# Fitting an antibody to a Pseudomonas DUF7661 protein

How can a binder cover greasy side chains while satisfying the acidic groups beside them? This site on a DUF7661 domain-containing protein from Pseudomonas poses that problem to an antibody Fv. All structures and binding effects here are computed, not measured.

Target: MMIYDVFGKLLGVRKAGEHWQVFRVDTGEGKHSRMHEVVIPDFVTEGEIAAWLDDIYHESARGPHREVKRLQ

Starting antibody: VH: QVQLVQSGAEVKKPGASVKVSCKGSGYTSTVRFIHWVRQAPGQRLEWIGEIYTVRSLTKYNQKFKGRVTLTVDISASTAYMELSSLRSEDTAVYYCARLRYTLGGKSFDIWGQGTLVTVSS VL: DVVMTQSPLSLPVTPGEPASISCRSSQSLLNEYGQILLNWYLQKPGQSPQLLIYGASNRASGVPDRFSGSGSGTDFTLKISRVEAEDVGVYYCMQTLETPFTFGQGTKVEIK

Structure prediction before any mutation:
Amino acid sequence: MMIYDVFGKLLGVRKAGEHWQVFRVDTGEGKHSRMHEVVIPDFVTEGEIAAWLDDIYHESARGPHREVKRLQ
Amino acid sequence: QVQLVQSGAEVKKPGASVKVSCKGSGYTSTVRFIHWVRQAPGQRLEWIGEIYTVRSLTKYNQKFKGRVTLTVDISASTAYMELSSLRSEDTAVYYCARLRYTLGGKSFDIWGQGTLVTVSS
Amino acid sequence: DVVMTQSPLSLPVTPGEPASISCRSSQSLLNEYGQILLNWYLQKPGQSPQLLIYGASNRASGVPDRFSGSGSGTDFTLKISRVEAEDVGVYYCMQTLETPFTFGQGTKVEIK
Repeated sequence: MMIYDVFGKLLGVRKAGEHWQVFRVDTGEGKHSRMHEVVIPDFVTEGEIAAWLDDIYHESARGPHREVKRLQ
Repeated sequence: QVQLVQSGAEVKKPGASVKVSCKGSGYTSTVRFIHWVRQAPGQRLEWIGEIYTVRSLTKYNQKFKGRVTLTVDISASTAYMELSSLRSEDTAVYYCARLRYTLGGKSFDIWGQGTLVTVSS
Repeated sequence: DVVMTQSPLSLPVTPGEPASISCRSSQSLLNEYGQILLNWYLQKPGQSPQLLIYGASNRASGVPDRFSGSGSGTDFTLKISRVEAEDVGVYYCMQTLETPFTFGQGTKVEIK
């Protein structure tokens, strides 16, 4: 599972078949909860996911961190 | 302060083509979708098509298929709409708009100022 | 294509009074992810459209709280709790469920 820092929140993304699944990652516990409301269309490639999450959460951008980063 | 700035008004004869530009101003390279919408005098807004700027993937309203071409020059932060075989019915203000995905859905949150295209005999 | 129908098409208002605009779609705008894919735009005289409401009920950044949206399925409403002179223009609903994205006919709001 790929891990992204989304404006201070940790999100996990994995491919299940042809579809993307998004998870909230809880810091320090290693638990994942499915986020059905976050849609990543099938045509989006792995390399595009960080930018996609930036677009979805752009209204939550605060302070000097103005971009989404992949952590693993 | 993301802005979309369109090229100026154009007057064309039937059968000609027009190419309208839509340049990003004051924004980063995160504009992922540009959509084109037109408004003929006294008419509702009409969707023309979209371009996914990252890979130049396009989708067109079938009404315009074969006459419209959407392109992007990423290095210039500029999208283009070319409409060929112009007819008097194509007289309209043409807008570009950024589509943005949010948790609440999709929306056009930023619009260009519009480009009047007049097609007259 | 999804057909969008607005009523009324013309809405004369007195400043300070409420206003309400209806939009209906030919099919449900609820997608499989629980999003309601309806937006409202205002086109002021001589200007480009501007986003007011997305997802049927979410105000866009900078939109005054006198604007509110509601509805689900096929029936949607935009309300202005107290109309101000700057609110004049044409209001459009738009669906983003499927391409081509389609707009209502517009509701012209004007001061009477």

Numbering is sequential along each chain. Antibody residues are marked heavy or light, and unmarked ones belong to the target. Each candidate is compared with its parent, the best design so far.

## Heavy serine 107 to glycine

What happens when heavy Ser107, in CDR-H3 but without lasting target contact, loses its side chain? The prediction is essentially unchanged, so the parent stays. Glycine makes no steady contact either, and heavy Arg100 stops touching His58 at no evident cost.

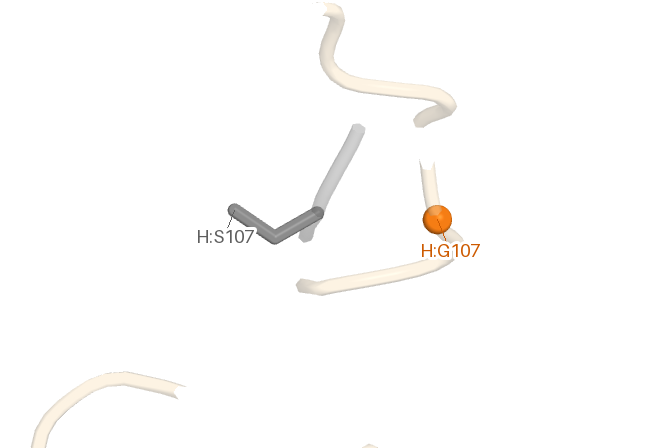
Heavy serine 107 (gray) to glycine (orange), with no target residue (blue in other close-ups) near enough to draw. Throughout, dashed lines are the polar contacts of just the one model drawn; the text goes by what most predictions agree on, which may be fewer bonds.

## Heavy phenylalanine 33 to leucine

Heavy Phe33 in CDR-H1 rests against Phe43 and Trp52. How does leucine compare? The modelled interface improves greatly, and this candidate becomes the parent.

Leucine keeps both contacts. Heavy Arg100 gains a salt bridge to Glu59, heavy Leu103 reaches Glu37, and heavy Tyr101 replaces light Tyr33 against Val39. The smaller side chain may let neighbouring CDR-H3 settle closer.

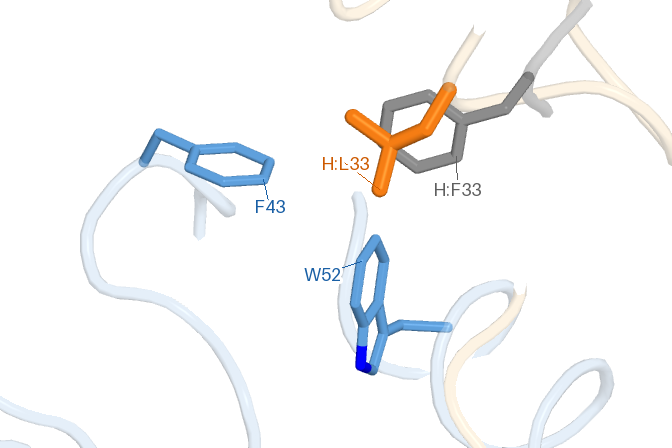
Heavy phenylalanine 33 to leucine, beside Phe43 and Trp52.

## Heavy threonine 53 to lysine, threonine 102 to leucine and leucine 103 to proline

Heavy Thr53 has no steady contact, heavy Thr102 grazes Glu37 and Ile56, and heavy Leu103 lies against Glu37, Val38, Ile56 and Tyr57. What does replacing them do? The candidate comes out ahead in the prediction, and all three edits carry forward.

Each position keeps its contact pattern. Elsewhere, heavy Gly104 gains a backbone-to-backbone hydrogen bond with Glu37, heavy Thr30 meets Asp55, and light Tyr33 returns to Val39. Proline may stiffen the loop helpfully, but no single edit can take the credit.

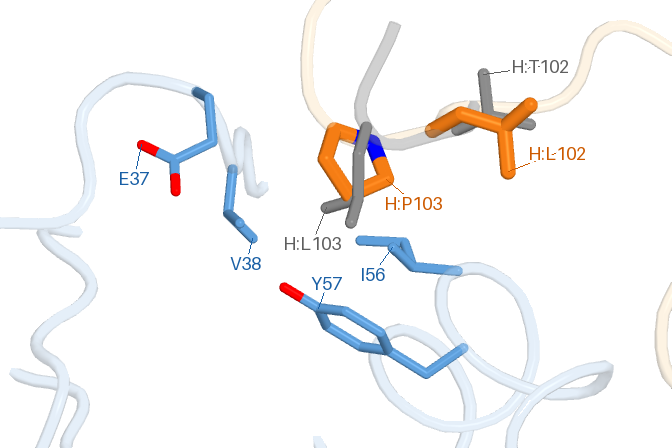
Heavy leucine 103 to proline and threonine 102 to leucine, near Glu37, Val38, Ile56 and Tyr57.

## Heavy threonine 30 to proline

Does proline matter where heavy Thr30 leans on Asp55? The prediction stays about level, and threonine is retained. Proline touches the same residue, suggesting that this contact needs no hydroxyl.

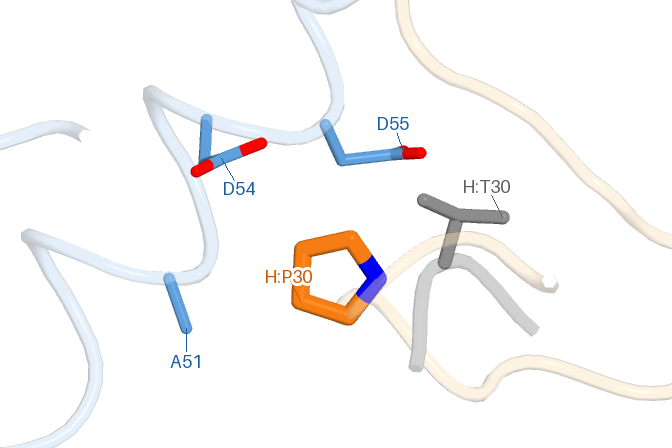
Heavy threonine 30 to proline, near Ala51, Asp54 and Asp55.

## Heavy tyrosine 101 to aspartate

Heavy Tyr101 sits against Val39, Pro41 and Trp52. How does an acid fare here? The modelled interface deteriorates sharply, with no reliable placement of the antibody. Aspartate probably leaves this nonpolar patch uncovered while bringing negative charge to an acidic site.

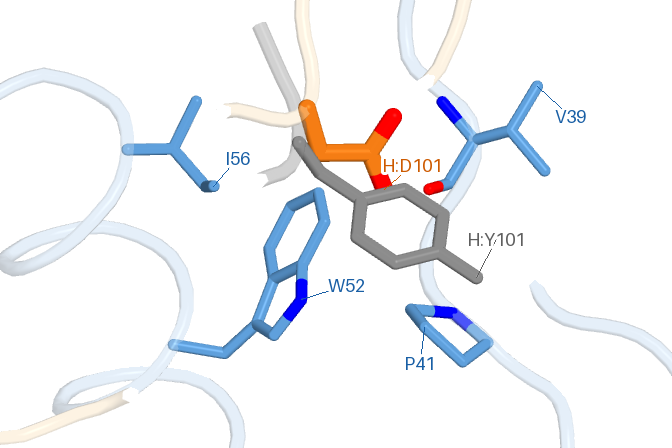
Heavy tyrosine 101 to aspartate, among Val39, Pro41, Trp52 and Ile56.

## Heavy tyrosine 52 to phenylalanine, light glutamate 32 to isoleucine and light glutamine 35 to leucine

Heavy Tyr52 touches Phe43 and hydrogen-bonds to Glu48, light Glu32 brushes His19, and light Gln35 hydrogen-bonds to the Glu37 backbone. What if all three turn nonpolar? The candidate comes out far behind in the prediction, its position uncertain. Removing two hydrogen-bonding groups is a plausible cause, though the edits cannot be separated.

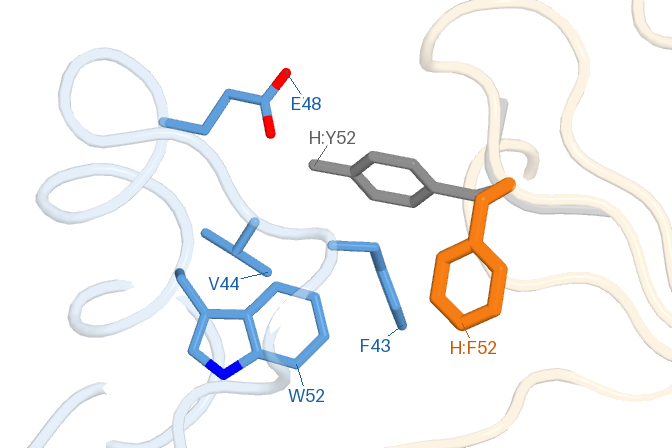
Heavy tyrosine 52 to phenylalanine, overlaid on the parent's pose near Phe43, Glu48 and Trp52.

## Heavy arginine 32 to asparagine, light glutamate 32 to isoleucine and light phenylalanine 101 to tyrosine

Heavy Arg32 hydrogen-bonds to the Ala51 backbone and lies against Asp55, light Glu32 skims His19, and light Phe101 has no steady partner. What follows from changing them together? The modelled interface deteriorates badly, and no dependable arrangement emerges. Asparagine may lack arginine's reach and charge, although either light-chain edit could contribute.

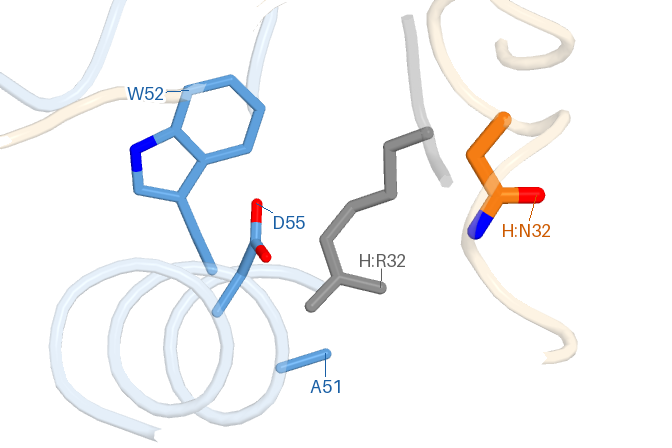
Heavy arginine 32 to asparagine, overlaid on the parent's pose near Ala51, Trp52 and Asp55.

## Heavy threonine 30 to isoleucine, arginine 32 to glutamate and arginine 55 to lysine

Heavy Thr30 and heavy Arg32 both meet Asp55, while heavy Arg55 forms a salt bridge with Glu48 and a hydrogen bond to the Phe43 backbone. How do their replacements fare? They come out far behind in the prediction.

The antibody shifts, and none of the new residues holds a contact. Heavy Tyr52 gains Trp52, but packing against Glu48, Val39 and Glu37 is reduced. Glutamate may repel Asp55, and lysine may be unable to hold two partners as arginine does.

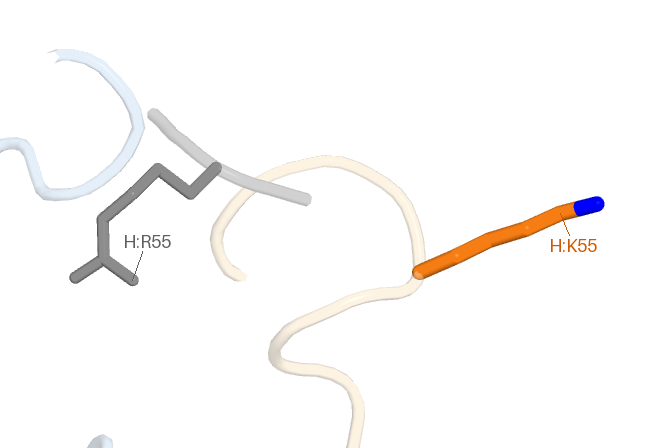
Heavy arginine 55 to lysine, with the parent overlaid on the candidate's pose and no target residue within drawing range.

## Heavy tyrosine 101 to valine, heavy proline 103 to leucine and light tyrosine 33 to tryptophan

Both tyrosines touch Val39, and heavy Pro103 covers Glu37, Val38, Ile56 and Tyr57. What does redistributing their bulk do? The modelled interface deteriorates severely, leaving no trustworthy pose. Since earlier parents accommodate heavy Leu103, suspicion falls more on the short valine or the bulky tryptophan.

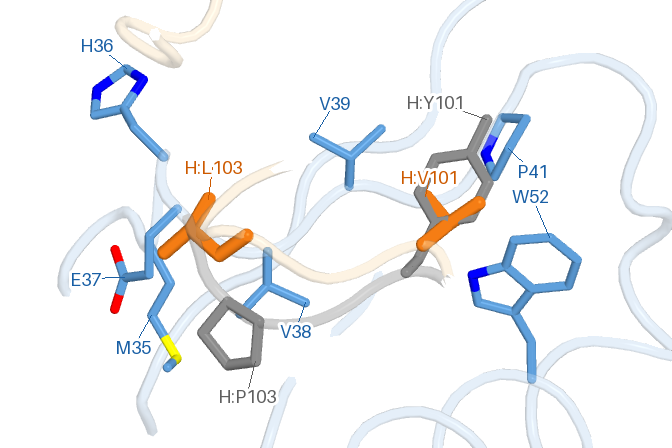
Heavy proline 103 to leucine and tyrosine 101 to valine, overlaid on the parent's pose near Glu37, Val39, Pro41 and Trp52.

## Light threonine 99 to phenylalanine

Light Thr99 in CDR-L3 has no stable target contact. Does a large ring change anything? The prediction is roughly a tie, and the parent stands. Phenylalanine finds no partner either, probably because it sits too far away.

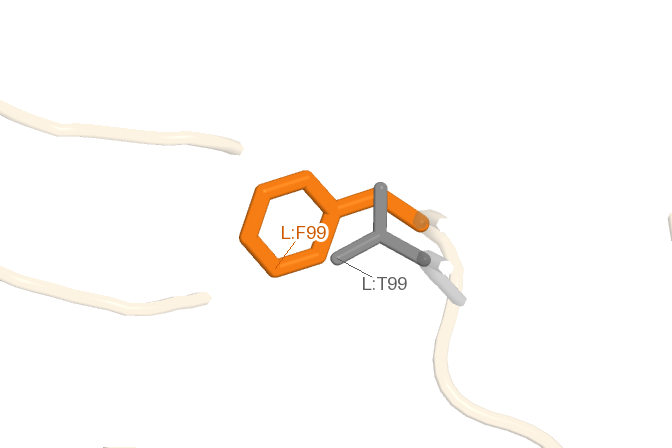
Light threonine 99 to phenylalanine, with no target residue close enough to show.

## Heavy leucine 102 to tyrosine

Heavy Leu102 only skims Glu37 and Ile56. What does tyrosine make of this spot? It comes out behind in the prediction. Its own contact remains marginal, while heavy Thr30 loses Asp55, heavy Pro103 loses Glu37, and heavy Arg100 loses its hydrogen bond to the Ile56 backbone. The ring may nudge its neighbours out of place.

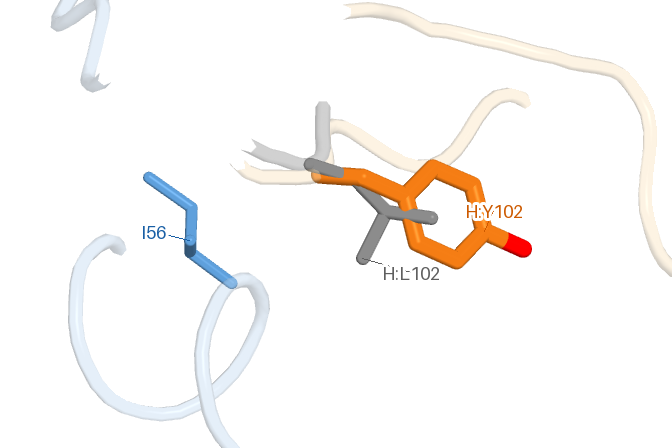
Heavy leucine 102 to tyrosine, beside Ile56.

## Heavy arginine 32 to asparagine, heavy arginine 55 to glutamate and light tyrosine 33 to threonine

These arginines engage Ala51, Asp55, Phe43 and Glu48, and light Tyr33 touches Val39. How does the site respond? The modelled interface deteriorates steeply, and no convincing complex appears. Glutamate facing Glu48 is probably repulsive, but all three edits may share the blame.

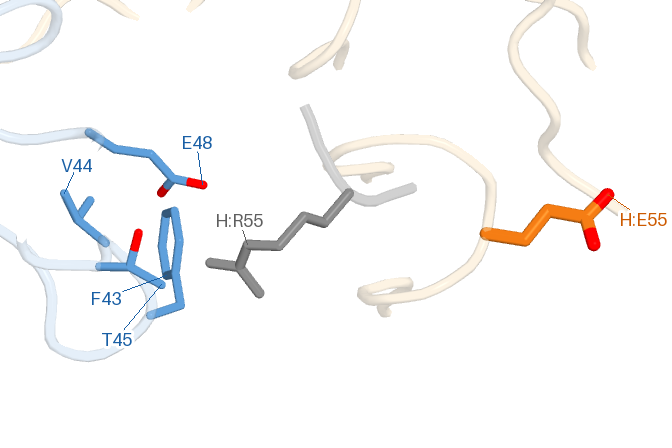
Heavy arginine 55 to glutamate, overlaid on the parent's pose near Phe43, Val44, Thr45 and Glu48.

## Heavy arginine 100 to histidine, heavy tyrosine 101 to leucine and light tyrosine 33 to histidine

Heavy Arg100 forms salt bridges with Asp55 and Glu59, while the two tyrosines share Val39. What do smaller residues offer? In the prediction, this candidate comes out far behind and cannot be placed reliably. Mostly neutral histidine is unlikely to sustain those bridges, and lost tyrosine packing may add to the cost.

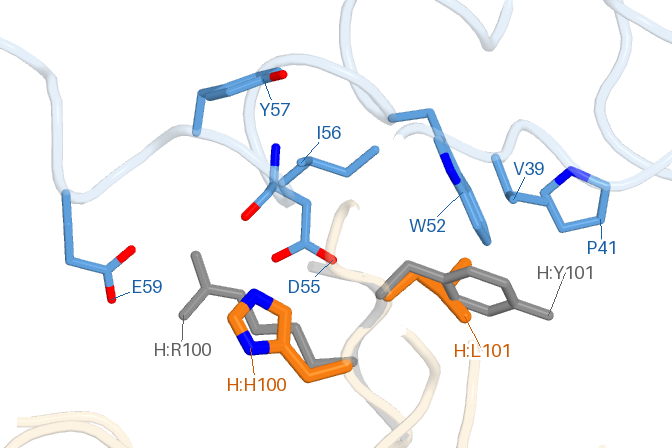
Heavy tyrosine 101 to leucine and arginine 100 to histidine, overlaid on the parent's pose near Val39, Trp52, Asp55 and Glu59.

## Heavy proline 103 to threonine

Heavy Pro103 nestles against Glu37, Val38, Ile56 and Tyr57. How does threonine sit there? The modelled interface deteriorates greatly. Threonine keeps only Glu37 and Tyr57, heavy Gly104 loses its backbone hydrogen bond, and heavy Thr30 leaves Asp55. Leucine and proline both reach Val38 and Ile56, so nonpolar packing probably matters, perhaps alongside loop shape.

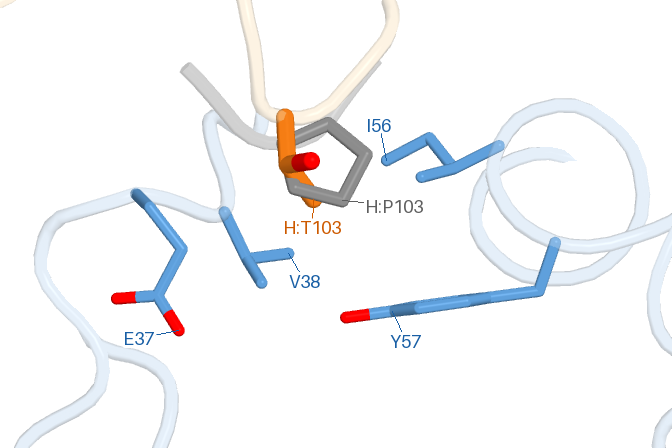
Heavy proline 103 to threonine, against Glu37, Val38, Ile56 and Tyr57.

## Heavy tyrosine 52 to lysine, arginine 55 to leucine and tyrosine 101 to methionine

Heavy Tyr52 and heavy Arg55 hold Phe43 and Glu48, while heavy Tyr101 covers Val39, Pro41 and Trp52. What happens when both patches meet new partners? The candidate comes out behind by a wide predicted margin, with no credible pose. Leucine cannot pair with Glu48 and two rings are gone, any of which could be responsible.

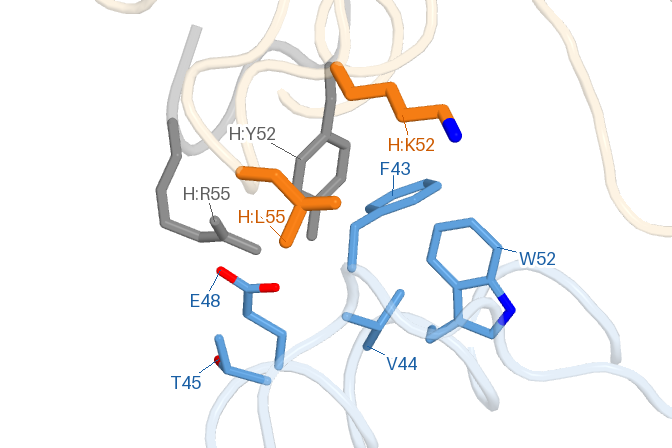
Heavy tyrosine 52 to lysine and arginine 55 to leucine, overlaid on the parent's pose near Phe43, Glu48 and Trp52.

## The resulting design

The best design carries four heavy-chain edits: phenylalanine 33 to leucine, threonine 53 to lysine, threonine 102 to leucine and leucine 103 to proline. It comes out far ahead of the start in the prediction, and its interface is modelled with moderate confidence.

Final antibody: VH: QVQLVQSGAEVKKPGASVKVSCKGSGYTSTVRLIHWVRQAPGQRLEWIGEIYKVRSLTKYNQKFKGRVTLTVDISASTAYMELSSLRSEDTAVYYCARLRYLPGGKSFDIWGQGTLVTVSS VL: DVVMTQSPLSLPVTPGEPASISCRSSQSLLNEYGQILLNWYLQKPGQSPQLLIYGASNRASGVPDRFSGSGSGTDFTLKISRVEAEDVGVYYCMQTLETPFTFGQGTKVEIK

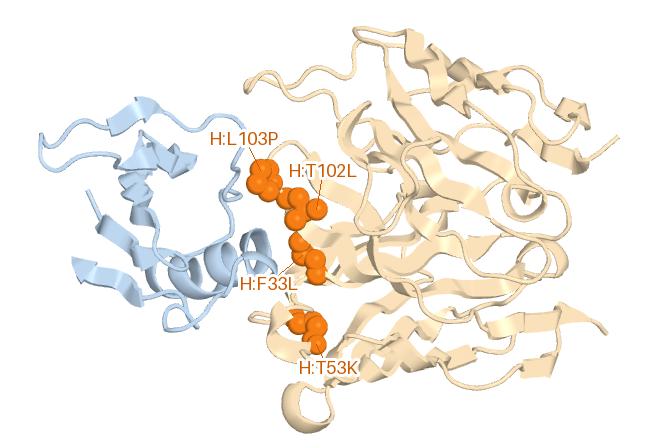
The whole complex, with the target pale blue, the antibody pale orange and the edited side chains as orange spheres.

## What this target wants

The predictions favor well-fitted nonpolar contacts: leucine over phenylalanine at heavy 33 against Phe43 and Trp52, tyrosine at heavy 101 across Val39, Pro41 and Trp52, and proline over threonine at heavy 103 against Val38 and Ile56.

Around these, they favor keeping arginines at heavy 32, 55 and 100 facing the target's acids and backbone, with hydrogen-bond donors at heavy 52 and light 35, although this evidence comes from combined edits. They disfavor acids at heavy 101 and probably heavy 32 and 55, a bulky ring at heavy 102, and replacing several established contact residues at once.